# Mutations in a minibinder against a Bacillaceae DNA starvation/stationary phase protection protein

The target was the DNA starvation/stationary phase protection protein from Bacillaceae.

Target sequence: MRGDVLVSNQLHTFLNQQVANFAVLTEKLHHFHYYVNGTSFFTLHNELREEFKYSFERVDDFSERLLMVGGKPITSLKEYLEHTTLVENQKEFKDAQSMLETVIKDYTQLVSELKTGIELADAANDPVSEDFFIGIITYFEDRIWQFKSFLGK

Starting binder sequence: SEKERKRNMFFLIVYKKSSSGEEIMAGPTAFNAGKKKEMKKAYRLLLDNPQFLNFRVQVISYSGELLVEMPVKEFLKKFSEKEFIEFVKKKAKQ

Here is the predicted structure of the unmutated complex.
Amino acid sequence: MRGDVLVSNQLHTFLNQQVANFAVLTEKLHHFHYYVNGTSFFTLHNELREEFKYSFERVDDFSERLLMVGGKPITSLKEYLEHTTLVENQKEFKDAQSMLETVIKDYTQLVSELKTGIELADAANDPVSEDFFIGIITYFEDRIWQFKSFLGK
Amino acid sequence: SEKERKRNMFFLIVYKKSSSGEEIMAGPTAFNAGKKKEMKKAYRLLLDNPQFLNFRVQVISYSGELLVEMPVKEFLKKFSEKEFIEFVKKKAKQ
Repeated sequence: MRGDVLVSNQLHTFLNQQVANFAVLTEKLHHFHYYVNGTSFFTLHNELREEFKYSFERVDDFSERLLMVGGKPITSLKEYLEHTTLVENQKEFKDAQSMLETVIKDYTQLVSELKTGIELADAANDPVSEDFFIGIITYFEDRIWQFKSFLGK
Repeated sequence: SEKERKRNMFFLIVYKKSSSGEEIMAGPTAFNAGKKKEMKKAYRLLLDNPQFLNFRVQVISYSGELLVEMPVKEFLKKFSEKEFIEFVKKKAKQ
């Protein structure tokens, strides 16, 4: 098999993994949006809404990028759970802090994975995908900083 | 340099082969031949996850050269961590 096909196949795999990740992240953020409580409720309820909206739009973005580069996006909940590298939420969270710590952990993990994606897109001579991943990293690094600041860290 | 960075980059997946096709079980994971910690982490992905033993590992270079294509069990028999690191470094120089 040609080397360019092998690299392209790994890029397609990565894109589908991120389809699954953002689909699962959307539901994790829904959970936090609905169940957050405490003295910062109004602020966090609103911020978490913006986060699940962002995440949900990325499902479409990754799926359509995968189509553009000749791949086939996964579209079932079963496939999302099979391909995601994220861990679904536990049923109960102690407080808003524990929820935000999970968001920070998940965003940090996705930043690390998107950096792998950048290297793979570069190897595939796909600067459009590379730019796409950079934009999401920029967003997540900004949000990680903001959530850490909110927690006093 | 950028040329040295690209020559040093490698990618790894773990996948299941069946009569109906191939299913990715882990990765892609990137690692750099100039960064020992990354090469160790890539090796430990296989060593520390026994559920992968009957799956296959594929390692490719930045240029798409196929370096490894075998069952994970056979990979772990063929390479110690040290041997894998030296193998990757040798391929990066070629």

All structures and binding outcomes here were computed from models, not measured.

## Step 1: Y62->F/L66->A

The loop mutations Y62->F/L66->A were predicted to bind far worse than the starting design. Binder Y62 had rested against target D122 and A123, hydrogen bonding to both the side chain and the backbone of D122, while binder L66 lay against target L6. Phenylalanine lacks tyrosine's hydroxyl, and alanine has little of leucine's nonpolar reach. Either loss could have mattered, but the mutant could not be placed reliably on the target, and the two effects could not be separated.

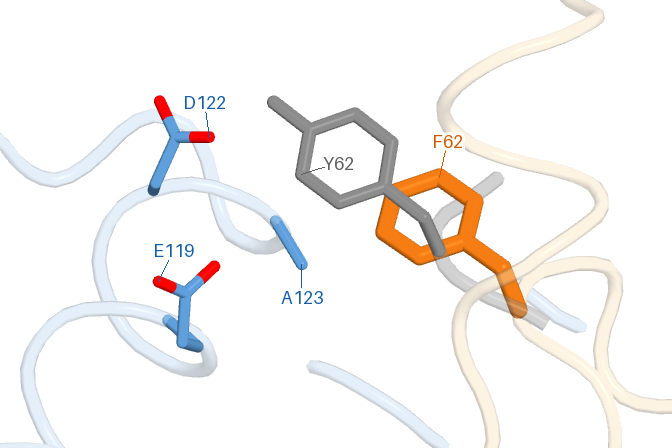
Y62->F near target E119, D122 and A123, with the old side chain in gray, the new one in orange and target residues in blue. The close-ups each come from a single predicted structure, whose polar contacts are dashed; the text goes by what most predictions agree on, which may be fewer bonds.

## Step 2: E23->P

Predicted affinity increased with E23->P, in the binder's second strand. The glutamate had sat close to target E82, another negative charge, whereas proline was neutral and only grazed target T13 and H83.

Neighboring contacts shifted too. Binder I24 moved from target T13 to E82 and H83, and binder M25 took over from P28 against target Q10. The backbone of binder G27 lost its hydrogen bond to target Q17. Relief of charge repulsion probably helped, and proline's restricted backbone may have favored the new arrangement. This design became the parent, the basis for further mutation and comparison.

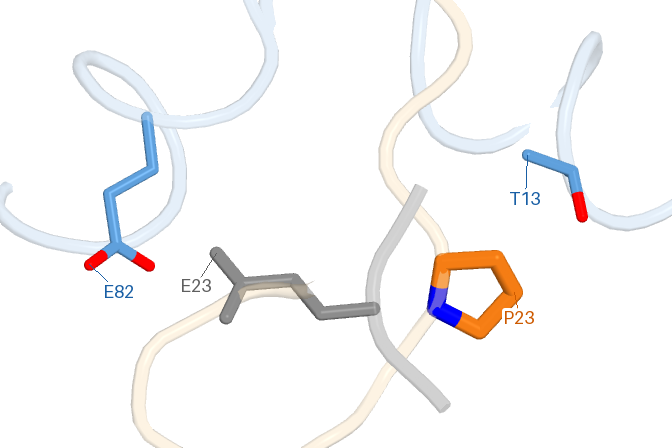
E23->P beside target T13 and E82.

## Step 3: I60->Q

I60->Q, in the third strand, brought a large predicted loss. The parent's isoleucine made a nonpolar contact with target L6, and glutamine traded it for a hydrogen bond to target Q10. An exposed hydrogen bond often gains little, because water can satisfy the same groups, so it probably could not repay the lost hydrophobic contact. Isoleucine, which also suits strands well, was retained.

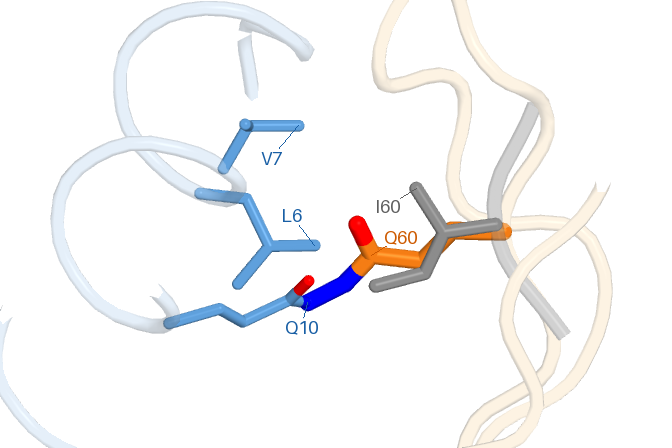
I60->Q with target L6, V7 and Q10.

## Step 4: P23->H/L66->F

Combining P23->H/L66->F was predicted to destabilize the complex severely. In the parent, strand residue P23 lightly touched target T13 and H83, and loop residue L66 leaned on target L6. The mutant had no dependable modeled position, so its new contacts were unknown. Histidine removed proline's backbone restraint, and phenylalanine brought a bulky ring to the L6 contact. Both substitutions tried at binder position 66 had accompanied large predicted losses, but neither was tested alone.

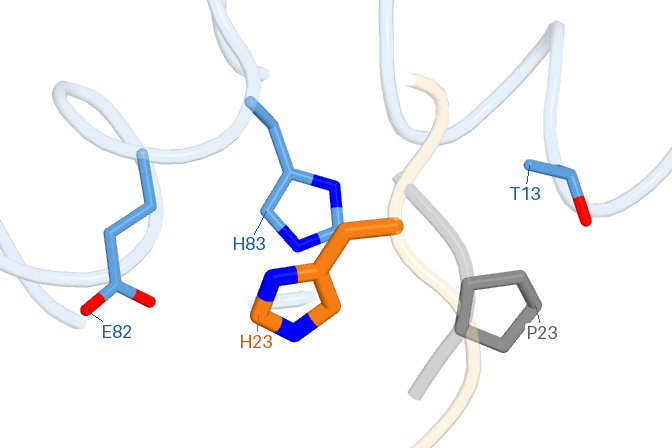
P23->H near target T13, E82 and H83.

## Step 5: S61->T

Predicted binding was essentially unchanged by S61->T. Although this third-strand position lay between the interface residues I60 and Y62, neither serine nor threonine kept a consistent contact with the target. Adjacent side chains in a strand point in opposite directions, which may explain why the added methyl group made so little difference. The parent kept S61.

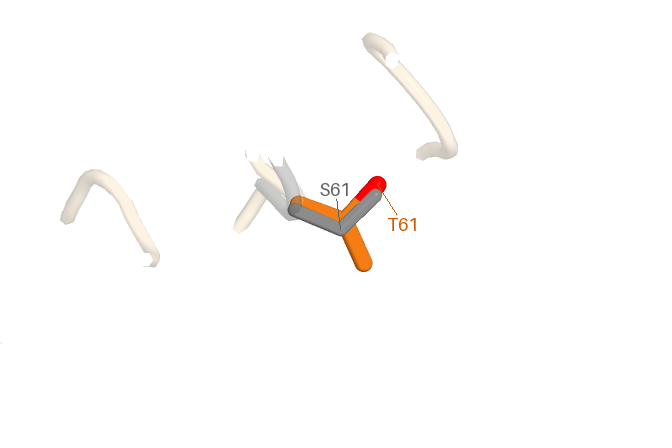
S61->T, with no target residue near enough to be drawn.

## Step 6: M25->L

The second-strand mutation M25->L underperformed the parent in silico. Methionine lay across target Q10, T13 and F14, and its backbone hydrogen bonded to target Q17. Leucine preserved that bond and the T13 and F14 contacts, but its side chain met Q17 instead of Q10. Both residues are hydrophobic, so the difference was probably one of shape: the longer, unbranched methionine could follow this helical surface as far as Q10. The mutation was dropped.

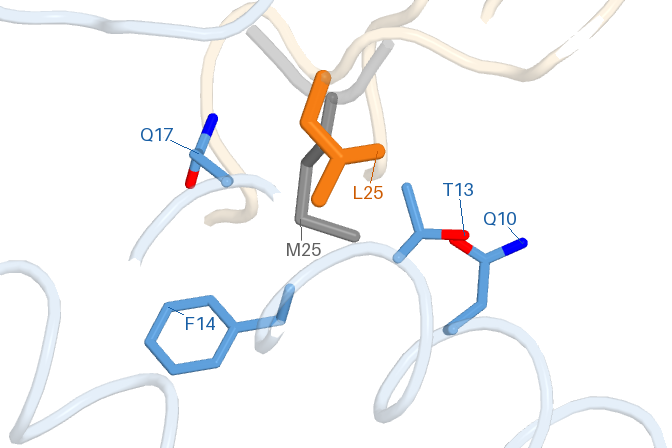
M25->L against target Q10, T13, F14 and Q17.

## Step 7: I24->T

With I24->T, also in the second strand, predicted affinity decreased sharply. Isoleucine had nestled against target E82 and H83, while threonine reached only H83. A new hydrogen bond from the backbone of binder P23 to target H83 did not compensate. Threonine shares isoleucine's branching near the backbone but is smaller and polar, suggesting that nonpolar bulk mattered here. Even a charged residue such as E82 offers a hydrocarbon stem for a side chain to lie against. The parent kept I24.

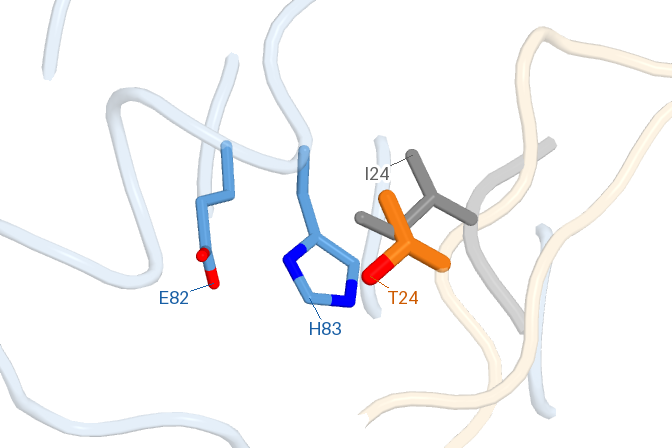
I24->T next to target E82 and H83.

## Step 8: P23->S

P23->S was predicted to bind worse than the parent. Serine lost proline's faint contacts with target T13 and H83, and the strand partly reverted to its starting arrangement. Binder I24 gave up its side-chain contacts with target E82 and H83 and returned to T13, although its backbone now hydrogen bonded to H83. Binder G27 recovered its backbone bond to target Q17, and binder E2 moved away from the like-charged target D122.

Serine is as uncharged as proline, so avoiding repulsion was evidently not all that position 23 contributed. Proline may also have held the strand so that I24 faced E82 and H83, and it stayed in the parent.

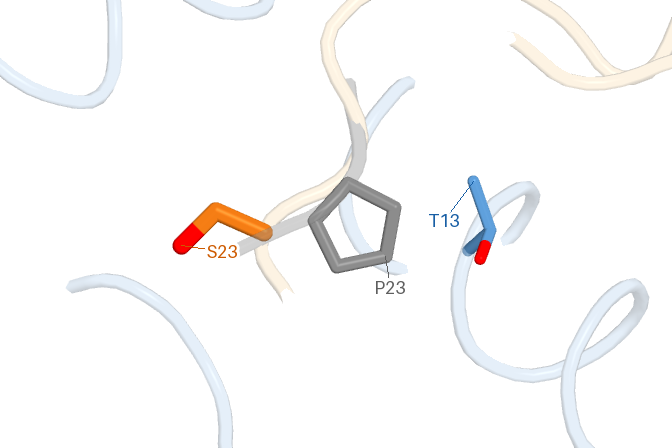
P23->S near target T13.

## Step 9: P28->S

P28->S, farther along the second strand, produced a large predicted gain. Proline had pressed against target F14 and T116, yet serine only brushed T116, so the direct contacts did not explain the result. Elsewhere, binder K16 gained a hydrogen bond to the backbone of target E82, and the side chain of binder M25 gained contact with target Q17. Proline restricts the backbone and lacks the amide hydrogen used in strand pairing, so replacing it may have let this stretch settle more comfortably against the target. The design carrying P23 and S28 became the parent.

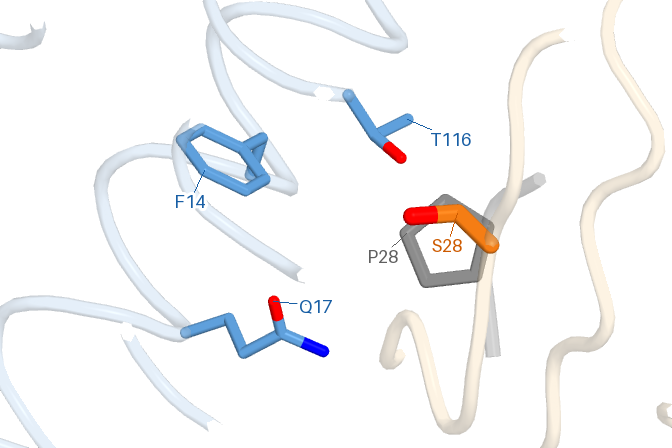
P28->S with target F14, Q17 and T116.

## Step 10: T29->V

T29->V left predicted affinity about where it was. The two side chains are similar in shape, and each only skimmed target T116 from the second strand. In the binder's first helix, K6 gained a salt bridge to target D122 as R5 lost its own, an exchange that may have evened out. The parent was unchanged.

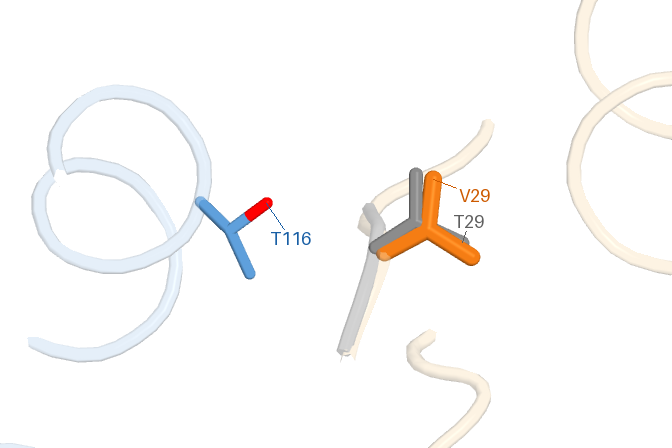
T29->V beside target T116.

## Step 11: K37->E

The charge reversal K37->E was neutral in silico. Position 37 sat in the binder's second helix, where neither lysine nor glutamate made a lasting contact with the target. It was probably too far from the acidic residues of the binding site for its charge to matter. The mutation was not carried forward.

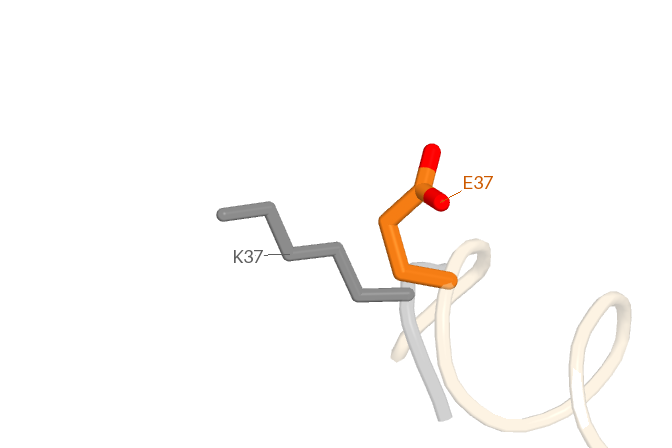
K37->E, with no target residue within drawing range.

## Step 12: F11->N

F11->N, in the first strand, was predicted to bind much worse. Phenylalanine had covered target E119, L120 and A123, a patch offering two nonpolar side chains and a glutamate's hydrocarbon stem. With the small, polar asparagine, no reliable arrangement of the complex emerged. The ring was probably a hydrophobic anchor, though it may also have supported the binder's own fold. F11 was retained.

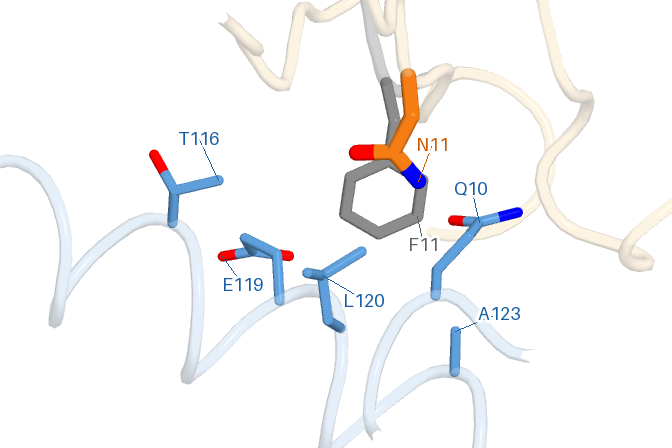
F11->N among target Q10, T116, E119, L120 and A123.

## Step 13: Y15->L/T29->V

The pair Y15->L/T29->V outperformed the parent in silico. In the first strand, Y15 had made no consistent target contact, while leucine just reached target Q10 and T13. V29, like the threonine before it, touched target T116 only lightly. Binder K16 lost its hydrogen bond to the backbone of target E82, and binder I60 lost a contact with target Q10.

Because T29->V alone had been neutral in the same parent, the predicted gain probably came from Y15->L, alone or in concert with valine. The smaller leucine may have fitted better beside the target helix, but such slight contacts did not establish a cause. Both mutations entered the parent.

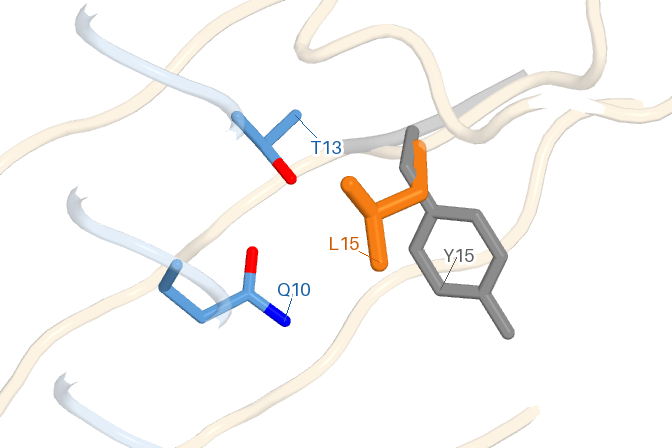
Y15->L near target Q10 and T13.

## Step 14: K6->Y/G27->S

A predicted loss followed K6->Y/G27->S. In the first helix, lysine and tyrosine each made only glancing contact with target D122. At position 27 in the second strand, neither glycine nor serine engaged the target consistently. Binder M9, however, lost its contact with target E119. Removing a positive charge near an acidic patch could have been costly, as could giving up glycine's backbone freedom, but the contacts did not single out either mutation. Neither was kept.

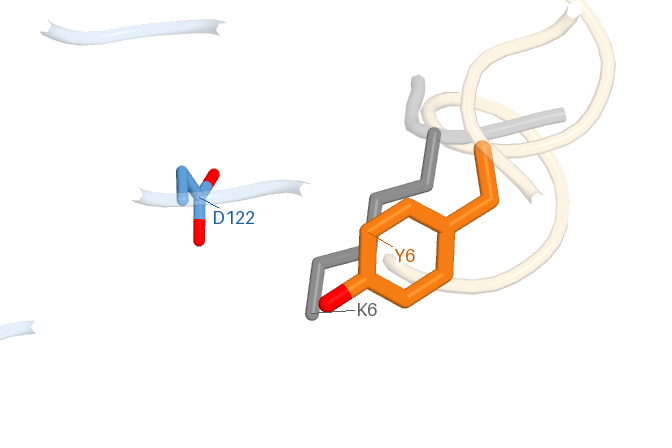
K6->Y beside target D122.

## Step 15: K16->Y/I60->V

Predicted affinity fell steeply with K16->Y/I60->V. In the first strand, K16 had only grazed target E82, whereas tyrosine hydrogen bonded to that residue's backbone. In the third strand, valine still touched target L6, as isoleucine had. Elsewhere, binder S19 lost its backbone hydrogen bond to target E82, and binder M25 lost contact with target Q10.

The bulky tyrosine may have displaced the nearby loop and also removed a favorable positive charge, while the shorter valine may have filled its site less fully. Their contributions could not be separated, and the parent was retained.

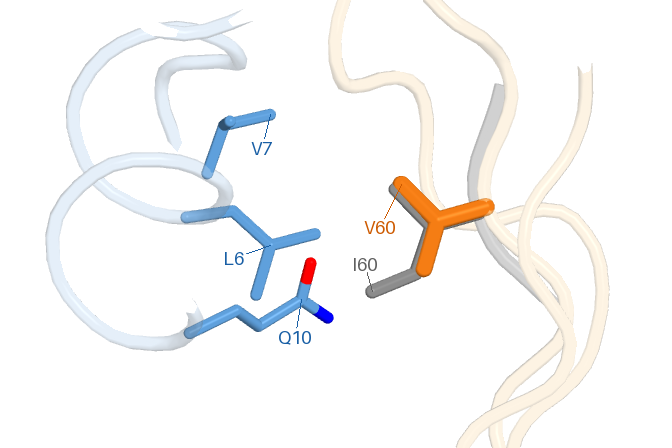
I60->V with target L6, V7 and Q10.

## The final design and the target's preferences

The best design came from step 13 and carried Y15->L/E23->P/P28->S/T29->V. It had a confidently modeled interface and was predicted to bind far better than the start.

Final binder sequence: SEKERKRNMFFLIVLKKSSSGEPIMAGSVAFNAGKKKEMKKAYRLLLDNPQFLNFRVQVISYSGELLVEMPVKEFLKKFSEKEFIEFVKKKAKQ

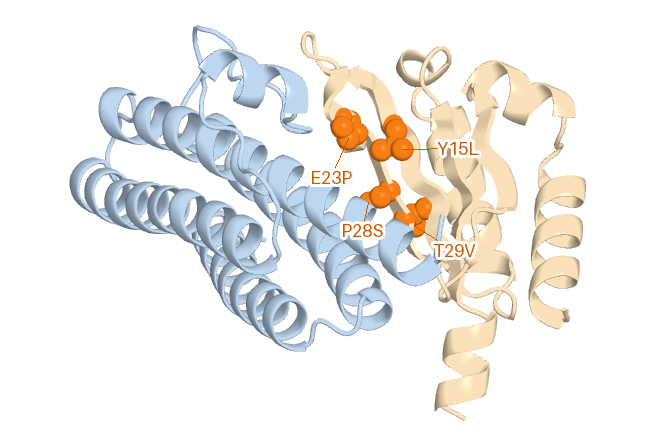
The whole final complex, with the target in pale blue, the binder in pale orange and side chains that differ from the start as orange spheres.

The predictions favored well-fitted hydrophobic side chains on the binder's strands, laid across the target's helices. Single mutations supported the aromatic F11 over target E119, L120 and A123, the branched I60 against target L6, the branched I24 against target E82 and H83, and the flexible M25 across target Q10, T13 and F14. Binder Y62 at target D122 and A123, and binder L66 at target L6, also appeared worth preserving, although they were changed only in pairs.

The modeled interface also included binder R5 in salt bridges with target E119 and D122, binder S19 hydrogen bonded to target K78 and E82, and binder Q58 hydrogen bonded to target Q10. Binder I13 lay against target Q10, and binder M9 and A30 against target E119. None of these positions was mutated, so their importance remained untested.

Backbone preferences seemed to be local: the predictions favored proline at binder position 23 but serine over proline at 28. Leucine was favored at 15 alongside V29, while the substitutions at 37 and 61, and at 29 alone, made little difference. The predictions argued against a negative charge at binder position 23 beside target E82, against branching at 25, and most strongly against polar replacements at 11, 24 and 60, even when a new hydrogen bond came with the change.